The surface this binder covers on the plasmid replication protein RepL domain-containing protein from Paenibacillaceae centers on an exposed beta strand, flanked by loops and by helices rich in aromatic side chains. The 69-residue minibinder lays its first strand alongside the target's, pairing backbone to backbone, and rests its third strand and second helix against the target's helices.

The target sequence: MASKRPVNRVRNVYWGAFILDWFKYLQDHELSAADYRILFYLCHKMYNDDNTARVRQKIISHDLAMDKGNVSKCLKKLRTKQFIAKAPDGYMINPHLFYAGNGYHNRENLRDSFDRLLIDESESLRFSFNEDEHTLEVLGDMDDWPFN

The starting binder: EFNFDKNYFYFFFVDAKDKKLIKETRKFAKELFEKRGIHTVVAVFDPKSDQFSFYIYSSIPMNFLKKVQ

The predicted pose of the binder on its target:
């Protein structure tokens, strides 16, 4: 049977959840309209079983009618801020910040998988969501660094 | 039945072509906020106009979504 996009539905509507604390970091003056368009497009396209939008820059550029160079710059910015990570077949949205559907029992596994992608690229982890307290912990926040 | 949690924003993604589903989803999302205090957004994507439209049912300011429209 041909693979179909998994849908997490209530009333036949695909949905996802952002943690409330993420809106502090999503309200970021360095993010342009194009950056947000790509982020929400990826959230719209991702599969809930791996938090991954299986799209490449060419498809993103086509679907959003955006210049390919601009798409590349936006994706780099979203990766630098750790809202997404590069996966083999697309882009994984950070499950510490956003998830889709009823996958409560696999969210910790998704978070471990995302963190491993960053660690494998020698990145320091930025976000950790505490399920018990419903709080977003910012690890190694550069806002405390005096270079600012 | 799914239990919505007040600790999250819920985004409902709908294609612009499905006008009926947009209306039904907006009604549902609005009711979740008005009756249960659950923050909701209906994100409608129209690939022909290359635009998202956001219908926001929340007391939290989300002015950054206006940048996307």
């Amino acid at each position: 049977m041909a693979s179909k996009r998994p849908v997490n539905r209530v009333r036949n509507v695909y949905w996802g959840a952002f943690i409330l604390d993420w809106f502090k970091y999503l309200q970021d003056h360095e993010l342009s309209a194009a950056d947000y368009r790509i982020l929400f497009y990826l959230c719209h396209k991702m599969y809930n079983d791996d938090n991954t939008a299986r799209v490449r820059q060419k498809i993103i550029s086509h679907d959003l009618a955006m210049d390919k160079g601009n798409v590349s710059k936006c994706l780099k910015k979203l990766r630098t801020k750790q809202f997404i990570a590069k996966a083999p077949d697309g882009y994984m949205i950070n499950p510490h910040l956003f998830y889709a559907g009823n996958g409560y029992h696999n969210r910790e596994n998704l978070r471990d998988s995302f963190d491993r992608l960053l660690i494998d690229e020698s990145e320091s982890l930025r976000f950790s969501f505490n399920e018990d307290e419903h709080t977003l912990e910012v690890l190694g926040d550069m806002d405390d660094w005096p270079f600012n | 039945e799914f239990n919505f949690d007040k600790n999250y924003f819920y985004f409902f993604f709908v294609d612009a072509k499905d006008k009926k589903l947009i209306k039904e989803t907006r009604k549902f999302a609005k009711e979740l906020f008005e009756k249960r205090g659950i923050h909701t957004v209906v994100a409608v994507f129209d690939p022909k106009s290359d635009q998202f439209s956001f219908y926001i049912y929340s007391s939290i300011p989300m002015n950054f979504l206006k940048k996307v429209q």

Nothing here is measured in the lab: both the structures and the effects on binding are computational predictions. Each variant makes a few changes to the binder and is compared with the baseline, the best design so far.

Would the F9N/F28I/F45K variant outcompete the starting baseline? No, it is predicted to lose badly, with no reliable bound structure. In the baseline, binder F9 sits on the pairing strand against target L20 and F23, while F28 meets target V10 and R11, and F45 meets target L64. Asparagine and lysine plausibly suit these oily neighbors poorly, though any of the three changes could be responsible.

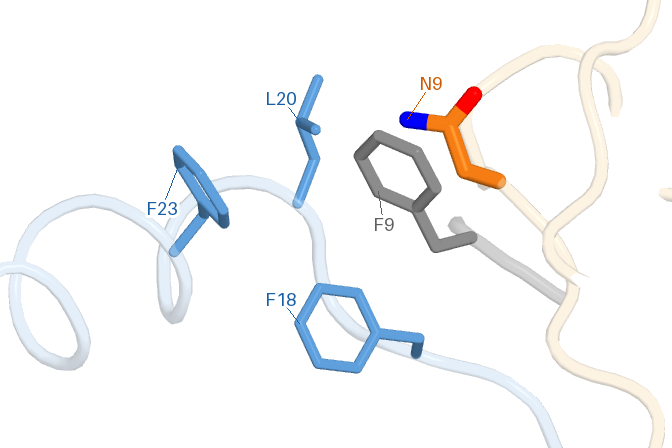
F9N beside target F18, L20 and F23, with the old side chain in gray, the new one in orange and target residues in blue. The close-ups each come from a single predicted structure, whose polar contacts are dashed; the text counts only contacts that most of the models share.

Which direction does binding move with F13L/F45V/V68F? Downward, by prediction, and the binder's placement becomes uncertain. Binder F13, on the first strand, normally lies against target Y14, C43 and H44, and V68, on the second helix, against target Y36, R37 and F40. Shrinking binder positions 13 and 45 may leave gaps, while a ring at 68 may crowd its site.

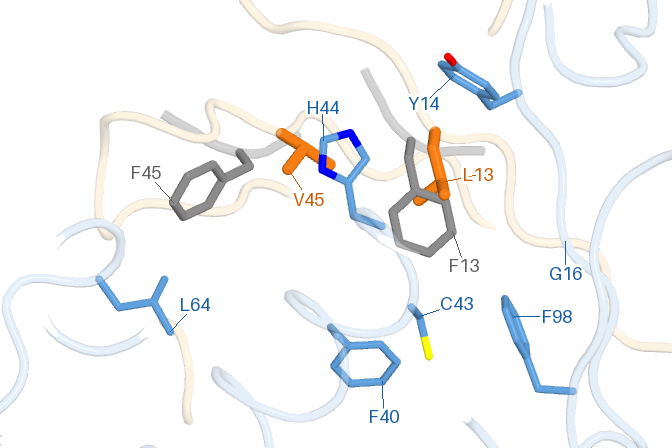
F13L and F45V among target Y14, F40, C43, H44 and L64.

How does Y8A/L21N/F64R compare with the baseline? It probably underperforms by a wide margin, and no convincing complex emerges. Binder Y8 ordinarily covers target A17, I19, Y99 and F129, L21 touches target V13, and F64 nestles among target F23, L26, Q27, Y36 and F40. Tiny, polar and charged replacements likely leave these largely nonpolar patches poorly covered.

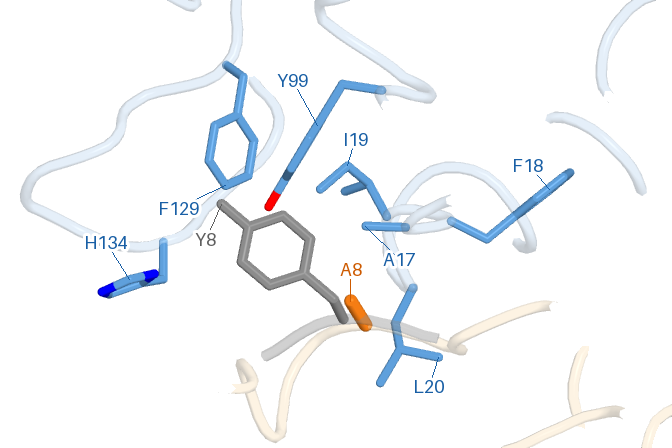
Y8A next to target A17, I19, Y99 and F129.

Does D15P/H39Y/K67L hurt or help? Neither: predicted binding is about level, so the baseline stays. Binder position 15 has no lasting target contact either way. The loop residue Y39 leans on target L20, which histidine only grazes, and L67 meets target A33 and Y36 just as lysine does. Extra hydrophobicity at these edges appears to buy little.

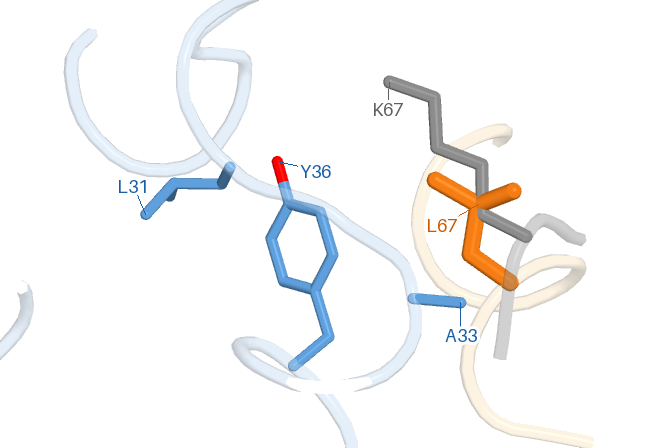
K67L near target L31, A33 and Y36.

Would Y8L/F9V/F52Y beat the baseline for the target? Yes, it is predicted to, and it becomes the new baseline. Binder L8 still covers target A17, I19 and Y99, but gives up target F129 and a hydrogen bond to target E131. V9 keeps both the backbone bond to target F18 and phenylalanine's nonpolar partners. On the third strand, Y52 stays against target F40 and Y41 and adds a hydrogen bond to target H44. That bond is an appealing explanation, although the changes arrive together.

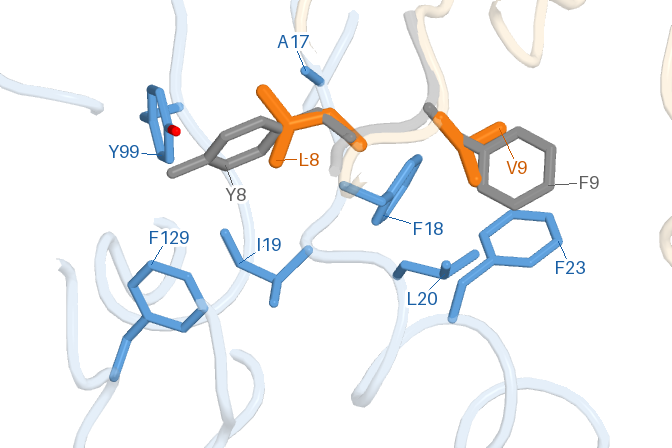
Y8L and F9V along target A17, F18, I19, L20, F23 and Y99.

Where does binding go with V14F/H39K/Y52T? Sharply downward in the prediction, which finds no dependable placement. Binder V14 and H39 only brush target V13 and L20, respectively, whereas Y52 is well engaged. Threonine has a hydroxyl too, but is probably too short to reach target H44 or replace the ring. The added bulk and charge elsewhere may also contribute.

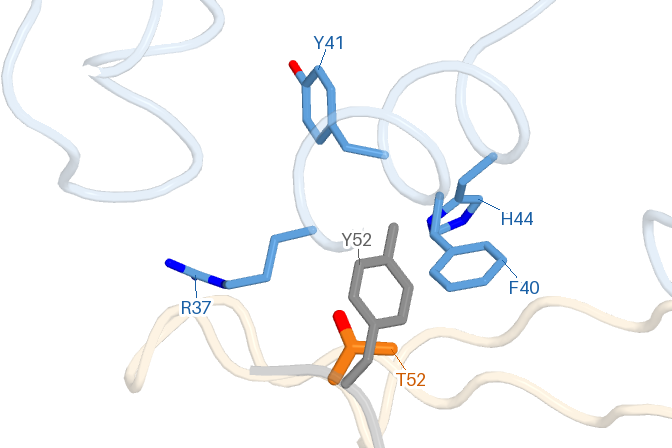
Y52T, with the variant laid onto the earlier design's pose, near target R37, F40, Y41 and H44.

How does F4N/L8E/F12V measure up? It probably falls far short of the baseline, and its bound arrangement is unresolved. Binder F4 has no stable contact to lose, which points toward the strand changes. Glutamate at 8 would bring a charge against target A17 and I19, and valine at 12 offers less surface than phenylalanine to target V13 and W15.

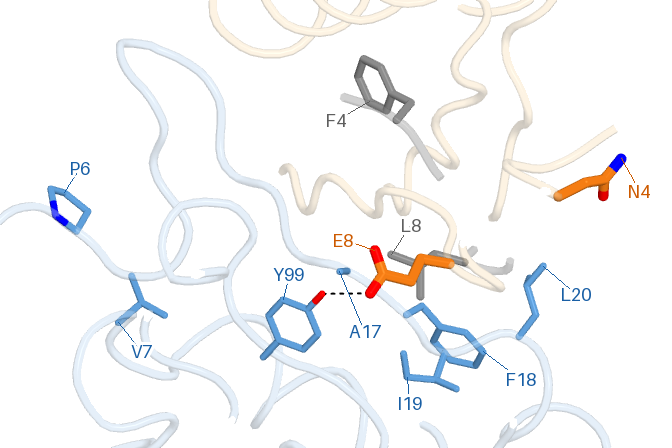
L8E and F4N with target P6, V7, A17, I19 and Y99.

Is F11I/K67L a help or a hindrance? It hurts predicted binding. In the middle of the pairing strand, binder I11 keeps the backbone bond to target G16 and still touches target F18 and F40, but no longer reaches target F23. L67 settles against target A33 and Y36. Since K67L also appears in the earlier neutral variant, the missing ring at 11 is the likelier cause.

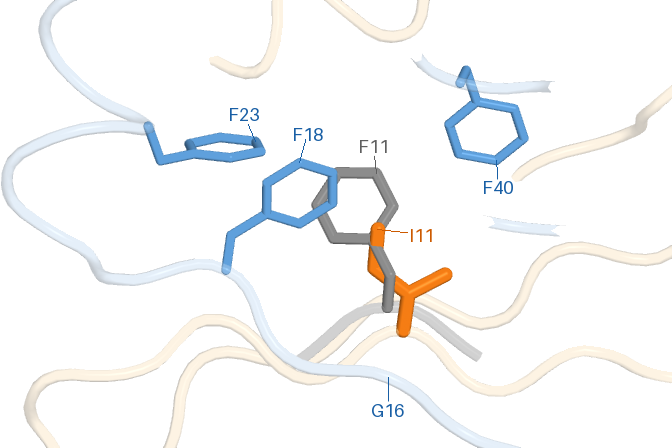
F11I among target G16, F18, F23 and F40.

Would F12W/L21Y/T25F outcompete the baseline? No, it is expected to lose heavily, and no trustworthy complex forms. All three binder positions gather around target V13: F12 from the first strand, L21 and, more loosely, T25 from the first helix. Enlarging them together may overfill that shared space.

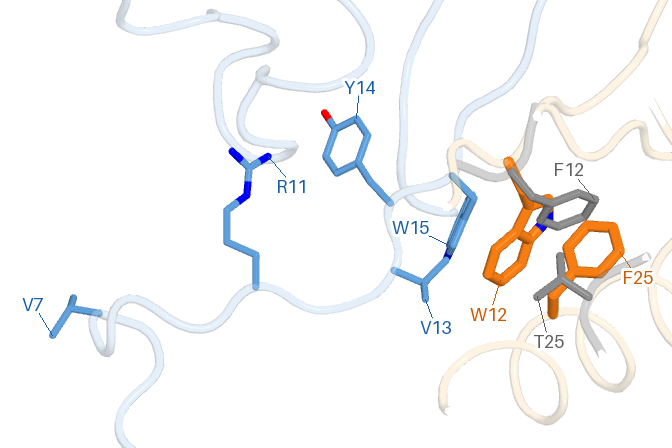
F12W and T25F around target R11, V13 and W15.

Which way does F2E/I22V/V68N move binding? Downward, as computed. Binder E2 picks up target V10, and position 22 remains without a steady target contact. N68, however, loses valine's hold on target Y36, R37 and F40. Together with the earlier variant containing V68F, this suggests a preference for a compact, nonpolar side chain there.

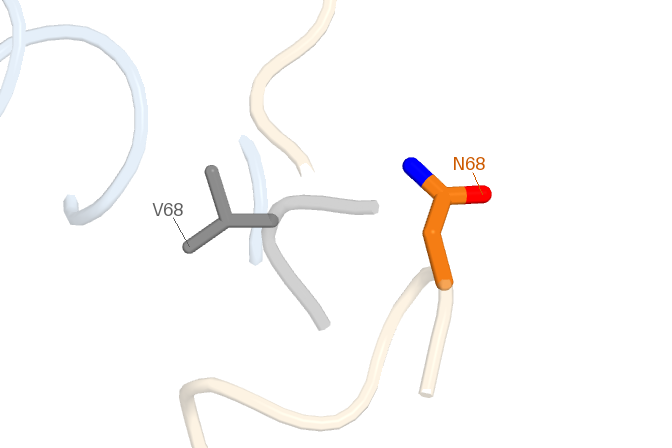
V68N, with the old binder laid onto the new pose and no target residue close enough to be drawn.

How does N7H/F13R/Q51M fare against the baseline? It probably does much worse. Binder H7 and M51 reproduce their predecessors' contacts. R13 keeps the strand pairing and hydrogen-bonds to target H44, but loses the ring's packing against target Y14 and C43, while binder Y52 loses its own bond to that histidine. A polar contact seems a poor trade for aromatic coverage here.

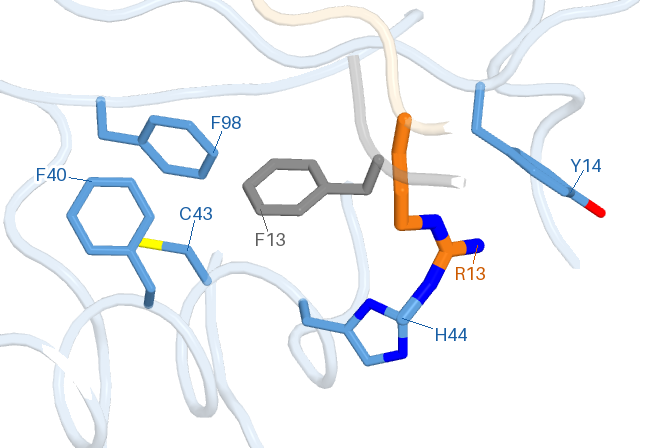
F13R facing target Y14, C43 and H44.

Does F13Y/D50G/P61K help or hurt? It helps, by prediction, and is carried forward as the baseline. Binder Y13 keeps a ring against target Y14 and H44, though it loses target C43. G50 retains the backbone hydrogen bond to target R37 while letting go of target L64 and A65, and the loop residue K61 retains the one to target Q27. These contacts do not explain the gain.

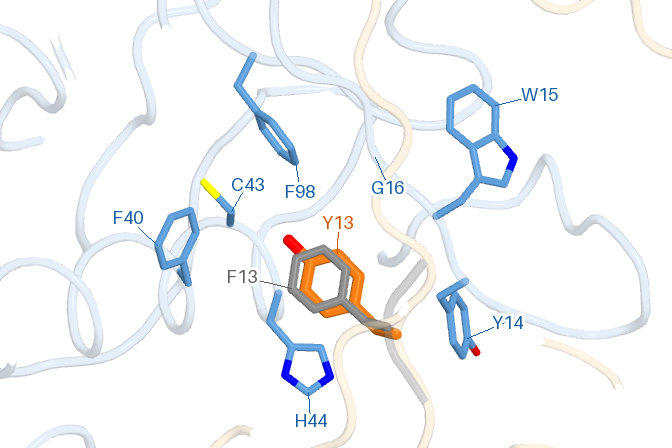
F13Y beside target Y14, F40, C43 and H44.

Would H39K/Y52F win out over this baseline? No, it is predicted to lose. Binder K39 touches target L20 as histidine does. F52 keeps target Y41 and gains target F40, but without a hydroxyl it cannot hydrogen-bond to target H44. This supports a role for that bond, though H39K may share the blame, and binder V9 also slips off target L20.

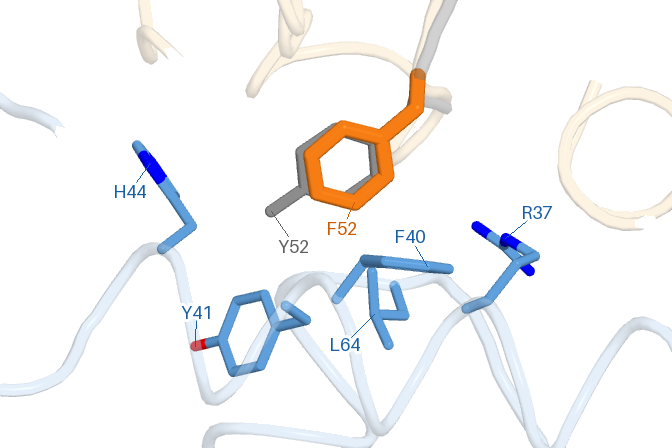
Y52F near target F40, Y41 and H44.

In which direction does L8Y/Y13F take binding? Upward in the prediction, making this the baseline. Both changes restore starting residues. Binder Y8 meets target A17, I19 and Y99, as leucine does, but with a broader side chain, and F13 regains target C43. Either could supply the gain. Both outgoing residues entered in improved variants, a reminder that a winning combination does not vouch for each member.

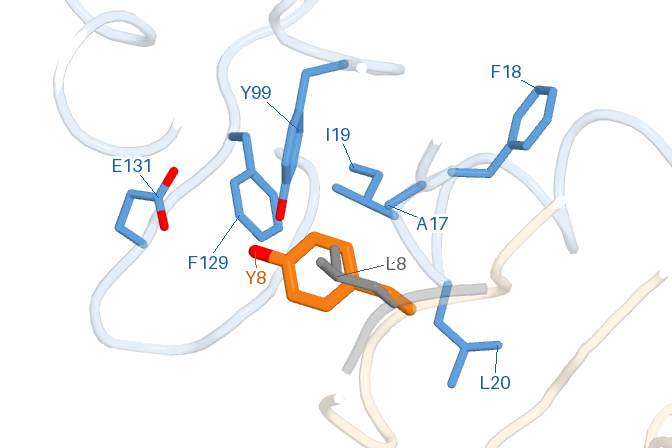
L8Y against target A17, I19 and Y99.

How does F13S/L21V stack up? It probably trails the baseline by a long way. Like arginine before it, binder S13 keeps the backbone pairing and hydrogen-bonds to target H44, yet gives up packing against target Y14 and C43. The shorter V21 scarcely reaches target V13, and binder F11 loses target F23. Thinner nonpolar coverage is the likely cost.

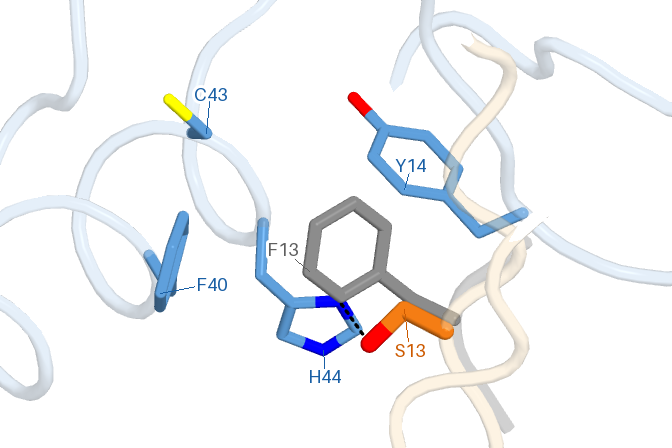
F13S with target Y14, F40, C43 and H44.

Does V9A/F28M/F54N hurt or help? It hurts predicted binding greatly. Binder A9 keeps its backbone bond to target F18 and its contact with target F23. M28 shifts from target N8, R9 and V10 to target R11, and N54, on the third strand, loses the contact with target F40. The two missing rings are plausible causes, although alanine's smaller size may matter too.

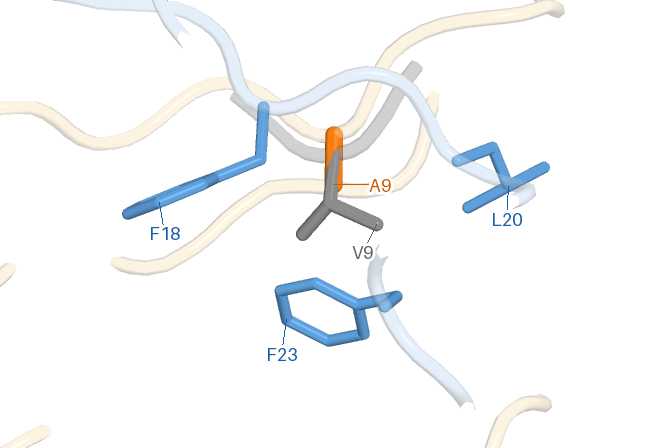
V9A beside target F18, L20 and F23.

The best design overall is the baseline reached with L8Y/Y13F. It differs from the start by F9V/D50G/F52Y/P61K and is predicted to bind far better, with a confidently modelled interface.

Its sequence: EFNFDKNYVYFFFVDAKDKKLIKETRKFAKELFEKRGIHTVVAVFDPKSGQYSFYIYSSIKMNFLKKVQ

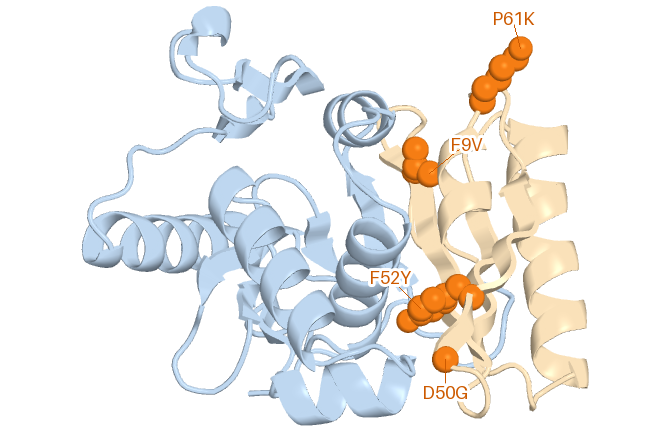
The whole final complex, with the target in pale blue, the binder in pale orange and side chains that differ from the start as orange spheres.

What does this target want from a binder? The predictions favor a backbone that pairs with target L20, F18, G16 and Y14 through binder positions 7, 9, 11 and 13, dressed with the appropriate nonpolar side chains. That means tyrosine at 8, with leucine workable, valine at 9, and phenylalanine at 11, 12 and 13, with tyrosine tolerated at 13. Against the target's helices, they favor binder Y52 for its hydrogen bond to target H44, rings at binder 54 and 64, and a compact valine at 68. Binder L21 and F28 cover the loop leading into the target's strand.

Because every variant combines changes, these preferences remain inferences. The predictions argue against putting charged or small polar residues on the nonpolar patches, against trading a ring's packing for a hydrogen bond, and against crowding several large side chains around target V13.